# Nanobody variants against a strand and helix surface of LBJ_3002

The only tyrosine in the target, nucleoid-associated protein LBJ_3002 from Leptospira borgpetersenii serovar Hardjo-bovis, lay on a helix beside a set of strands. Variants of a 120-residue nanobody (VHH) were compared at this surface.

Target sequence: MLDKIKNLSELLSNMGALREKMEDVKKRIASIRVVGDAGAGMVTVTATGEGQIINVFINKQLFDSDDNKMLEDLVMAATNDALKKAKEATAYEFQAASGGLDFSEISKMFGGNFG

Starting nanobody: QLQLVESGGGLVQAGGSLRLSCTASGFGSVMGWFRQGPGKEREFVASILRNNGQTYYADSVKGRFTISRDNAKNTLYLQMNSLKSEDTAVYYCAASDRYYIGIEGYYDYWGKGTRVTVSS

Modelled complex:
């Protein structure tokens, strides 16, 4: 009886700590900015941690080449690079936030839905 | 290896202005400023991209701080206006060869910092 009550109290305390950390991570994710790069900087694409593209830069030399296929390929490559970096940065923030918490215990608490 | 040396820190009255400089041996893909206040974690302040000069700012400093650079002098600047006591911190110049803007763990090169104290 007492051991079960103590374990529940510890679990509820850990849930409160996790929720607070996840709110902090959400704010940090919203502030994430990453830049995808292709063609040695001829195209750069800026993305948020939420995956929104907020800026595209195309070097004038690439534009002046009049090679539509190359431009399209480099924009695609820079965009995919930005999205990959956004995913990596988001994962980094989640790992940093989880450093003081046991994800196996958290997973049990939410039935494995938390991820 | 990039070497970064900050200067220009000091004591300033609230409402005042101060300009920090960072002399670098070269620029990374992203150059930035971070700060660490007393008893606080280090936080992002501002950054600028090498290729196109695009800038990014923390919400707490938008409209008050301006990052800029002088490519001929390999010098990064942080113009700080309308200073508040909350701006008291050690300010660090940082550089990244990876295009990550506001996450300190992705910055590979750091200066030793320059202290800014804002008195009321």
């Amino acid at each position: 009886m007492l051991d079960k009550i103590k374990n529940l109290s510890e679990l509820l305390s850990n849930m409160g700590a996790l929720r607070e950390k996840m709110e902090d991570v959400k704010k940090r994710i919203a502030s994430i900015r990453v830049v995808g790069d292709a063609g040695a900087g001829m195209v750069t694409v800026t993305a948020t941690g939420e995956g929104q593209i907020i800026n595209v830069f195309i070097n004038k030399q690439l534009f002046d080449s009049d090679d539509n296929k190359m431009l399209e390929d480099l924009v695609m490559a820079a965009t995919n690079d930005a999205l990959k970096k956004a995913k990596e940065a988001t994962a980094y923030e989640f790992q940093a936030a989880s450093g003081g918490l046991d994800f196996s215990e958290i997973s049990k608490m939410f039935g494995g839905n938390f991820g | 290896q990039l070497q970064l040396v900050e200067s220009g820190g000091g004591l300033v009255q609230a409402g005042g202005s101060l300009r920090l400089s960072c002399t670098a041996s070269g620029f990374g893909s992203v150059m930035g400023w971070f700060r660490q206040g007393p008893g606080k974690e280090r936080e992002f302040v501002a950054s600028i991209l090498r290729n196109n000069g695009q800038t990014y700012y923390a919400d707490s400093v938008k409209g008050r701080f301006t990052i800029s650079r002088d490519n001929a002098k390999n010098t990064l600047y942080l113009q700080m206006n309308s200073l508040k006591s909350e701006d008291t911190a050690v300010y660090y110049c940082a550089a990244s060869d990876r295009y990550y803007i506001g996450i300190e763990g992705y910055y590979d090169y750091w200066g030793k910092g320059t202290r800014v104290t804002v008195s009321s």

All structures and binding outcomes were computed, and none was measured. Residues were numbered sequentially along each chain, without an antibody numbering scheme. Each round mutated the best design so far, called the baseline, and only improvements were carried forward.

## CDR3 and the target helix

Round 1 introduced p.Tyr106Trp into CDR3, the binder's third complementarity-determining loop. The starting design could not be placed reliably on the target, so the contacts of Tyr106 were unknown. In this variant, the predicted interaction was essentially preserved. Placement remained uncertain with the larger ring, and the baseline stayed unchanged.

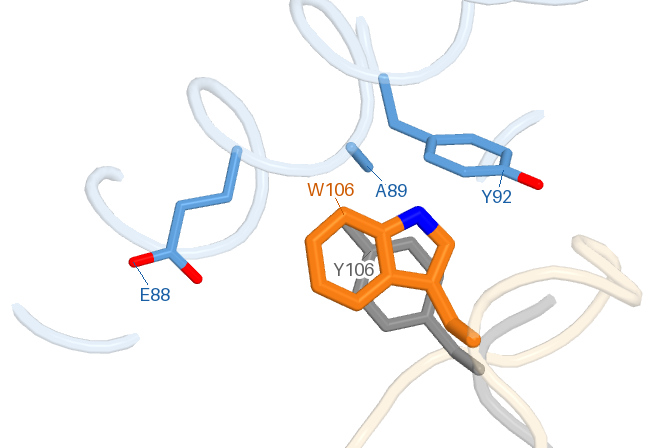
The p.Tyr106Trp site, with the old side chain in gray, the new one in orange, and target Glu88, Ala89 and Tyr92 in blue. Each close-up shows one of several predicted models, with close polar atoms joined by dashes; some don't hold up in repeat predictions, and the text doesn't count them.

Round 2 made the same exchange earlier in CDR3, p.Tyr100Trp, at another tyrosine without assignable partners. Once it was introduced, the modelled interaction weakened. There was still no dependable arrangement of the complex from which to explain the loss.

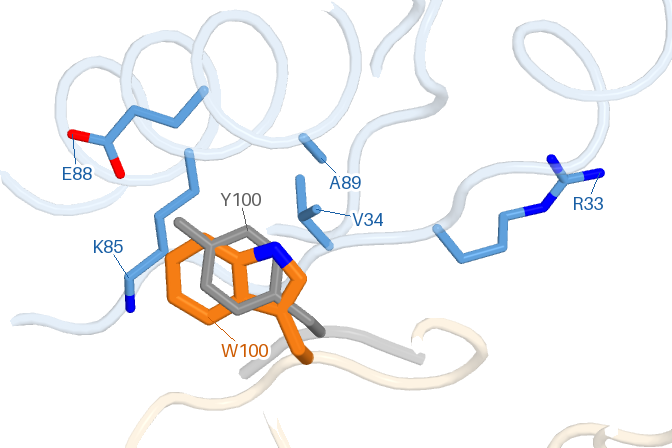
The p.Tyr100Trp site with target Arg33, Val34, Lys85, Glu88 and Ala89.

Round 3 tested p.Gly105Val, adding a branched side chain at a CDR3 glycine whose contacts were likewise undefined. The mutation left the binder about as potent as before in the prediction. Valine appeared to be tolerated, although the binding geometry stayed unresolved.

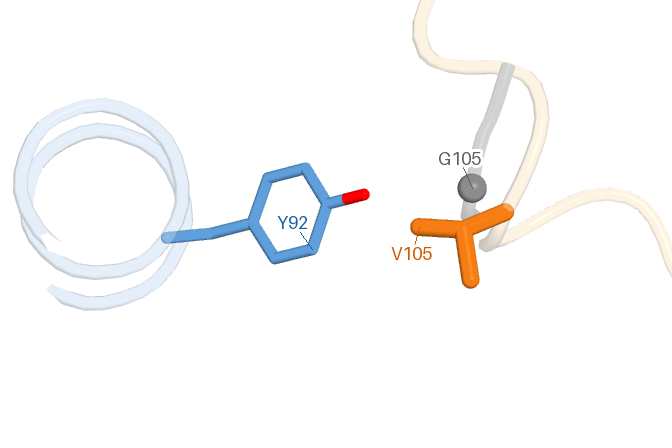
The p.Gly105Val site with target Tyr92.

Round 4 removed the hydroxyl from binder Tyr106, still without known partners, through p.Tyr106Phe. When this was introduced into the baseline, predicted binding improved. The complex now took on a defined arrangement, with Phe106 against target Glu88, Ala89 and Tyr92. Since tryptophan had not helped, this helix face probably suited a compact, wholly nonpolar ring. The variant became the baseline.

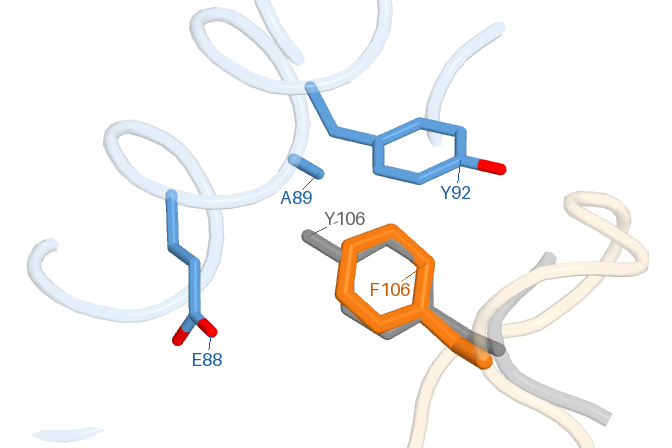
The p.Tyr106Phe site with target Glu88, Ala89 and Tyr92.

Round 5 combined p.Ile101Ala + p.Ile103Arg in CDR3. Binder Ile101 had lain against target Arg33 and Val35, sharing a backbone hydrogen bond with Arg33, while Ile103 had contacted target Ile32, Ala89 and Tyr92. In the double variant, the computed interaction was weakened, and the binder could no longer be placed reliably. Trimming one hydrophobic side chain and putting a charge into a largely nonpolar patch were both plausible causes, but their effects were not separated.

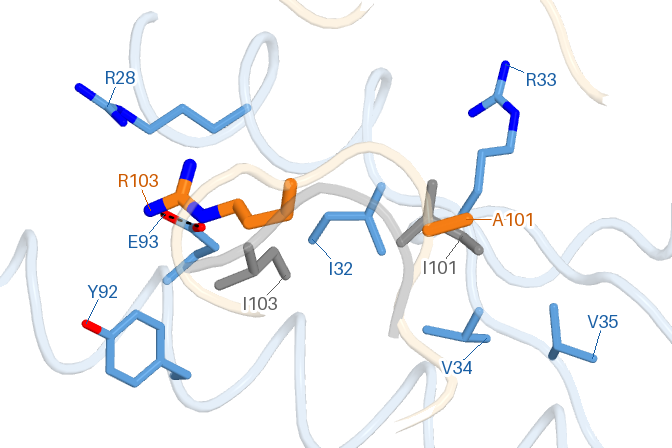
The p.Ile101Ala + p.Ile103Arg sites with target Ile32, Arg33, Val35, Tyr92 and neighbouring residues.

## CDR2 and the target loop

Round 6 placed p.Asn51Met in the binder's CDR2, where Asn51 had formed a hydrogen bond to the backbone of target Gly41. With methionine present, the predicted interaction persisted much as before. Met51 rested against Ala40 and Gly41 in the target loop, and this packing may have roughly offset the missing bond. The mutation was not retained.

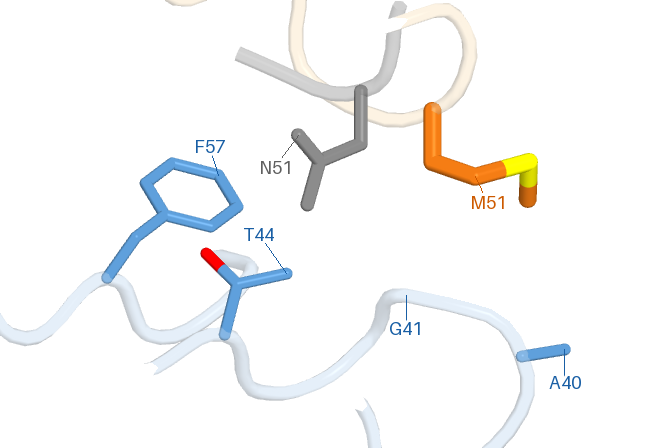
The p.Asn51Met site with target Ala40, Gly41, Thr44 and Phe57.

Round 7 replaced the same asparagine, bonded to target Gly41, through p.Asn51Val. The mutation rendered the binder more potent in the model. Val51 sat against Gly41 without the hydrogen bond. Given the methionine result, hydrophobicity alone seemed insufficient, and a short, branched side chain probably fitted this loop better. Val51 joined Phe106 in the baseline.

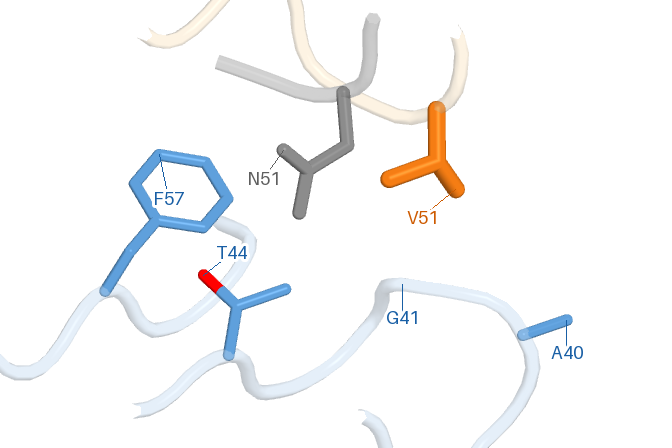
The p.Asn51Val site with target Ala40, Gly41, Thr44 and Phe57.

## CDR3 beside target Tyr92

Round 8 tested p.Arg98Gly + p.Gly105Pro. Binder Arg98 had lacked a consistent target partner, and Gly105 had only grazed target Tyr92. When the pair entered the baseline, predicted binding declined. Gly98 made marginal contact with target Lys85, while Pro105 settled against Tyr92 and binder Ile103 lost its contact with that ring. Either substitution could have altered the loop, since glycine frees the backbone and proline restricts it.

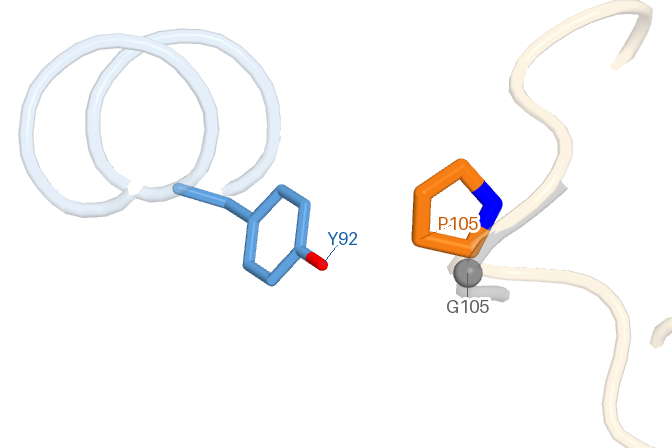
The p.Gly105Pro site of the double variant with target Tyr92.

Round 9 applied p.Gly105Pro alone to the glycine that had brushed target Tyr92. In this variant, the modelled interaction was also weakened. Pro105 again met Tyr92 while binder Ile103 lost it, so proline was sufficient for that exchange. Valine had been tolerated here, albeit in the starting design, which suggested that proline's backbone constraint mattered more than its bulk.

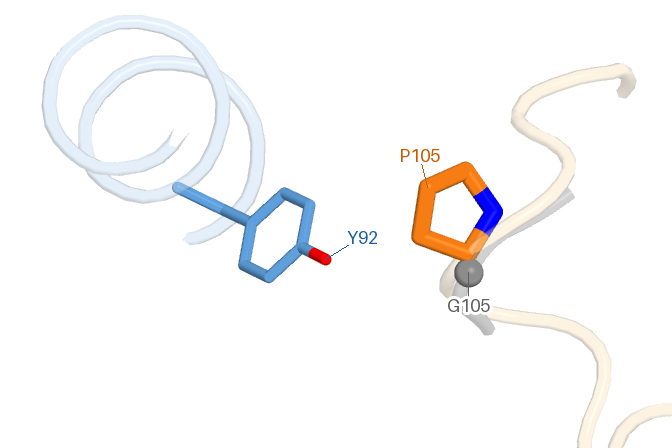
The single p.Gly105Pro mutation with target Tyr92.

## The target strands and their surroundings

Round 10 combined p.Tyr56Phe + p.Gly102Thr. Binder Tyr56, flanking CDR2, had contacted target Val35 and Thr46 and hydrogen-bonded to the latter, while Gly102 in CDR3 had made no lasting contact. Once both were introduced, the predicted interaction strengthened greatly. Phe56 kept the ring's packing, and Thr102 lay against target Arg33 and hydrogen-bonded to its backbone. Binder Gln54 gained a hydrogen bond to Thr46, and contact with target Val34 passed from binder Tyr100 to Ile101.

Threonine may have secured CDR3 along the strand, while removing the tyrosine hydroxyl may have freed Thr46 for Gln54. Neither mutation was tested alone, so the gain belonged to the pair. Both were carried forward.

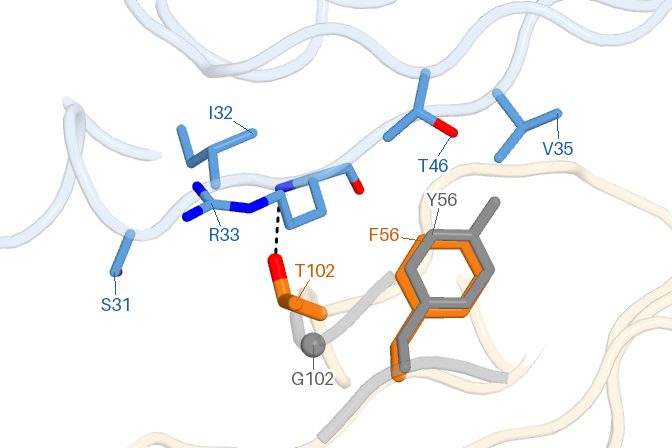
The p.Tyr56Phe + p.Gly102Thr sites with target Ser31, Ile32, Arg33, Val35 and Thr46.

Round 11 repeated p.Tyr100Trp in this new baseline, where Tyr100 had rested on target Lys85 and Ala89 and hydrogen-bonded to Glu88. The mutation rendered the binder far less potent in the prediction. Trp100 contacted target Val34, Lys85, Glu88 and Ala89, but the Glu88 hydrogen bond disappeared, as did that between binder Gln54 and target Thr46. Broader packing apparently could not replace a well-placed hydroxyl.

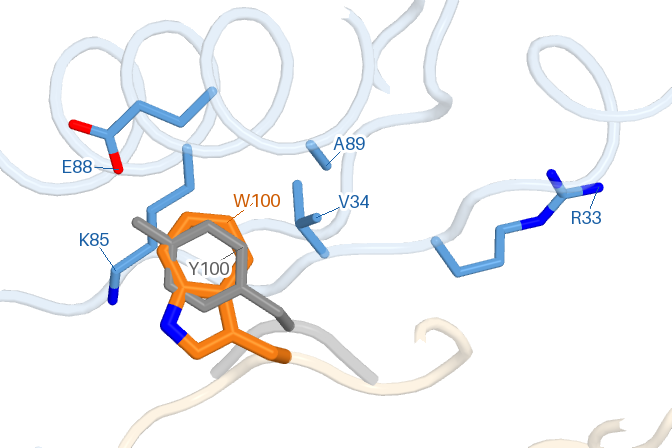
The p.Tyr100Trp site with target Arg33, Val34, Lys85, Glu88 and Ala89.

Round 12 introduced p.Asn52Lys into CDR2, where Asn52 had hydrogen-bonded to target Thr44 and leaned on Phe57. With this change to the baseline, computed binding declined. Lys52 still reached Phe57 but made no bond to Thr44, suggesting that the short amide matched the spacing better than a long, charged chain.

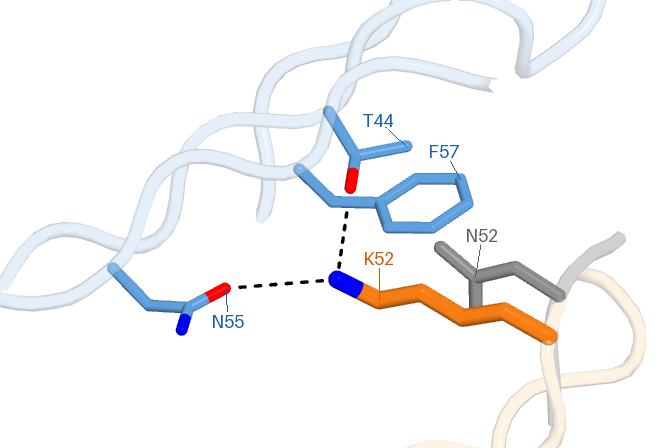
The p.Asn52Lys site with target Thr44, Asn55 and Phe57.

Round 13 tested p.Ile101Phe. Binder Ile101 had lain along target Arg33, Val34 and Val35, pairing its backbone with that of Arg33. In this variant, the predicted interaction was greatly weakened. Phe101 touched the same residues but lost the backbone bond, and binder Gln54 released target Thr46. New contacts of binder Tyr100 with Val34 and Phe106 with target Ala89 did not compensate. The bulky ring probably prevented close pairing of the backbones.

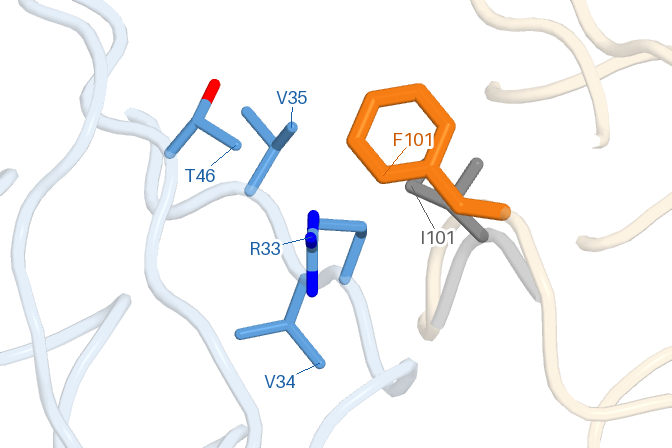
The p.Ile101Phe site with target Arg33, Val34, Val35 and Thr46.

Round 14 combined p.Thr102Asn + p.Gly105Pro. Binder Thr102 had contacted target Arg33 and bonded to its backbone, while Gly105 had skimmed target Tyr92. Once the pair was introduced, the modelled interaction weakened. Asn102 bonded to the backbones of target Ser31 and Arg33 and touched Ile32 and Arg33, while Pro105 again replaced binder Ile103 against Tyr92.

Elsewhere, binder Gln54 switched its bond from target Thr46 to Thr44, binder Phe56 left Thr46, and binder Tyr100 reached target Val34. Proline's earlier behaviour could account for the decline, leaving the effect of asparagine unresolved.

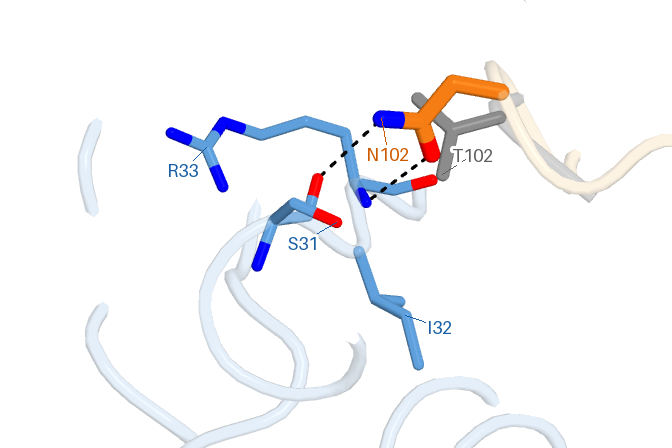
The p.Thr102Asn site with target Ser31, Ile32 and Arg33.

Round 15 made the isomeric exchange p.Ile103Leu, where Ile103 had contacted target Ile32, Ala89, Tyr92 and Glu93. It rendered the binder neither clearly more nor less potent in the model. Leu103 retained only Ala89 and Glu93, so the contacts alone did not explain the tolerance; similar hydrophobic bulk may have sufficed. The baseline kept isoleucine.

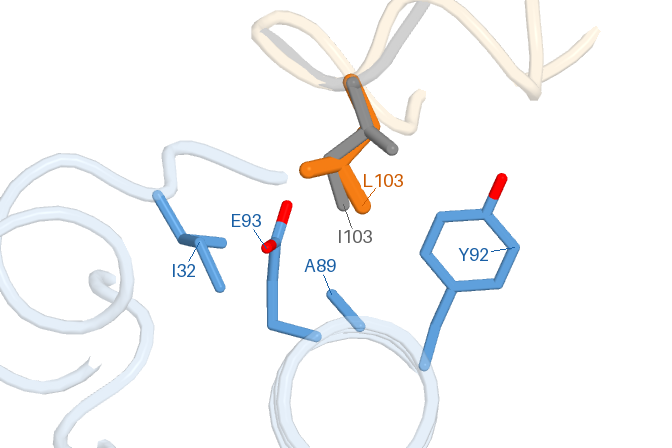
The p.Ile103Leu site with target Ile32, Ala89, Tyr92 and Glu93.

Round 16 restored the starting CDR2 residue through p.Val51Asn, replacing the valine that had rested on target Gly41. When this was introduced into the baseline, predicted binding declined. Asn51 only brushed target Ala40 and Gly41 and did not recover its earlier hydrogen bond. A polar amide without a partner probably offered less than valine's compact packing.

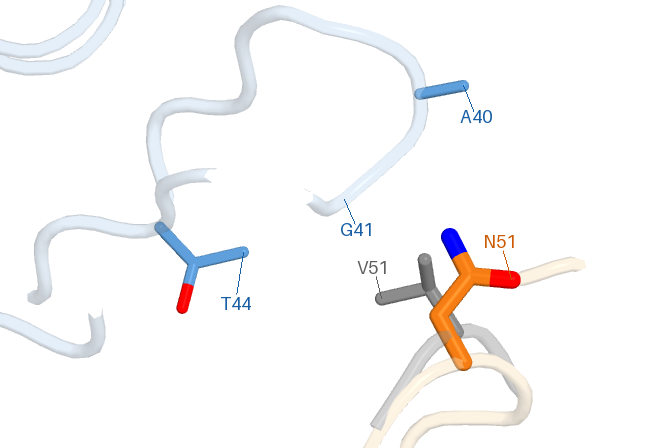
The p.Val51Asn site with target Ala40, Gly41 and Thr44.

Round 17 changed adjacent CDR3 residues through p.Tyr99His + p.Tyr100Ser. Tyr99 had contacted target Val35, Asp37 and Lys85 and paired with the Val35 backbone; Tyr100 had contacted target Lys85 and Ala89 and bonded to Glu88. In the double variant, the computed interaction was greatly weakened. His99 kept the backbone bond and both touched and hydrogen-bonded to Lys85, but lost the other packing. Ser100 merely grazed target Arg33 and Val34.

Binder Asn52 also lost its bond to target Thr44, binder Gln54 moved from target Thr46 to Thr44, and binder Phe56 left Thr46, although Phe106 gained target Ala89. Removing both tyrosines probably unsettled the wider interface, with neither mutation's share established.

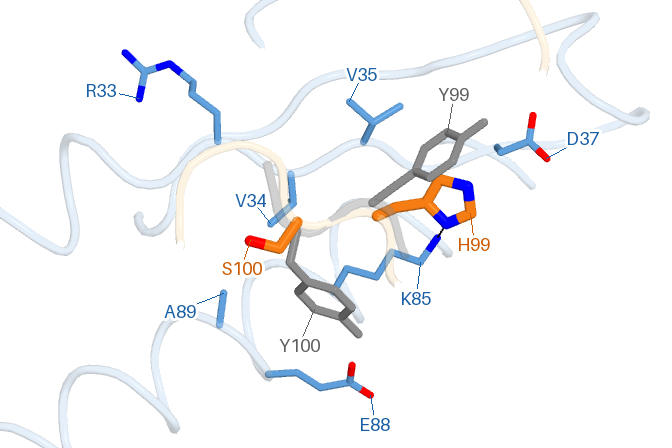
The p.Tyr99His + p.Tyr100Ser sites with target Val35, Asp37, Lys85, Glu88 and neighbouring residues.

Round 18 tested p.Phe56Tyr + p.Ile103Gly. Binder Phe56 had lain against target Val35 and Thr46, and Ile103 against target Ile32, Ala89, Tyr92 and Glu93. Once both were introduced, the predicted interaction weakened sharply. Tyr56 kept the packing and bonded to Thr46 in place of binder Gln54, while Gly103 had no persistent partner. Binder Tyr100 and Phe106 gained target Val34 and Ala89, respectively. Loss of the isoleucine's hydrophobic bulk was a likely cause, although the restored hydroxyl could also have contributed.

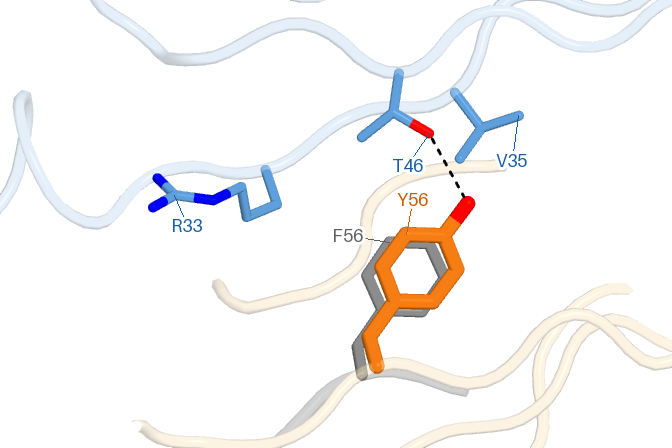
The p.Phe56Tyr site with target Arg33, Val35 and Thr46.

## The interface as a whole

The best design was the round 10 variant, p.Asn51Val + p.Tyr56Phe + p.Gly102Thr + p.Tyr106Phe relative to the start. It ranked far above the starting nanobody in predicted binding, and its interface was modelled with confidence.

Final nanobody: QLQLVESGGGLVQAGGSLRLSCTASGFGSVMGWFRQGPGKEREFVASILRVNGQTFYADSVKGRFTISRDNAKNTLYLQMNSLKSEDTAVYYCAASDRYYITIEGFYDYWGKGTRVTVSS

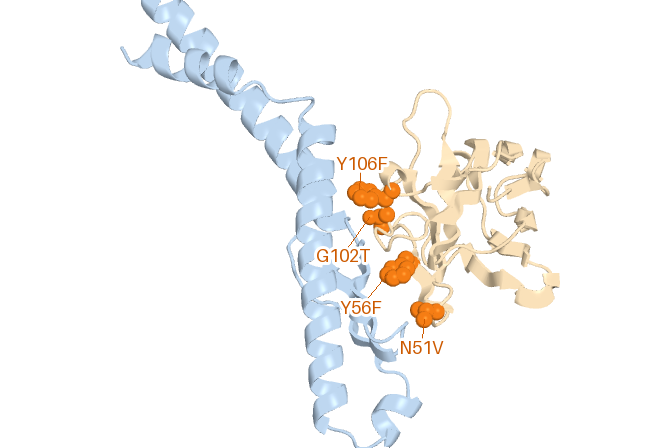
The final complex, with the target in pale blue, the binder in pale orange and side chains differing from the start as orange spheres.

The predictions favored a CDR3 that paired with the target's Arg33 to Val35 strand while covering the adjacent helix. Binder Tyr99 and Ile101 supplied the backbone pairing, and Thr102 added a hydrogen bond to the strand. Against the helix, the preferred binder residues were tyrosine at 100, bonded to target Glu88, isoleucine or leucine at 103, and phenylalanine at 106, against target Tyr92.

Around CDR2, the models favored compact, nonpolar valine at 51 and the amides of Asn52 and Gln54, bonded to target Thr44 and Thr46, respectively. Binder Leu49 and Phe56 covered target Val35, although Phe56 and Thr102 were supported only as a pair.

The predictions argued against tryptophan at binder position 100, phenylalanine at 101, lysine at 52, asparagine at 51 and proline at 105. They also disfavored the combinations that removed both tyrosines at 99 and 100 or took the aliphatic side chain from 103. Overall, this surface appeared to reward closely fitting side chains that preserved its hydrogen bonds more than it rewarded added bulk.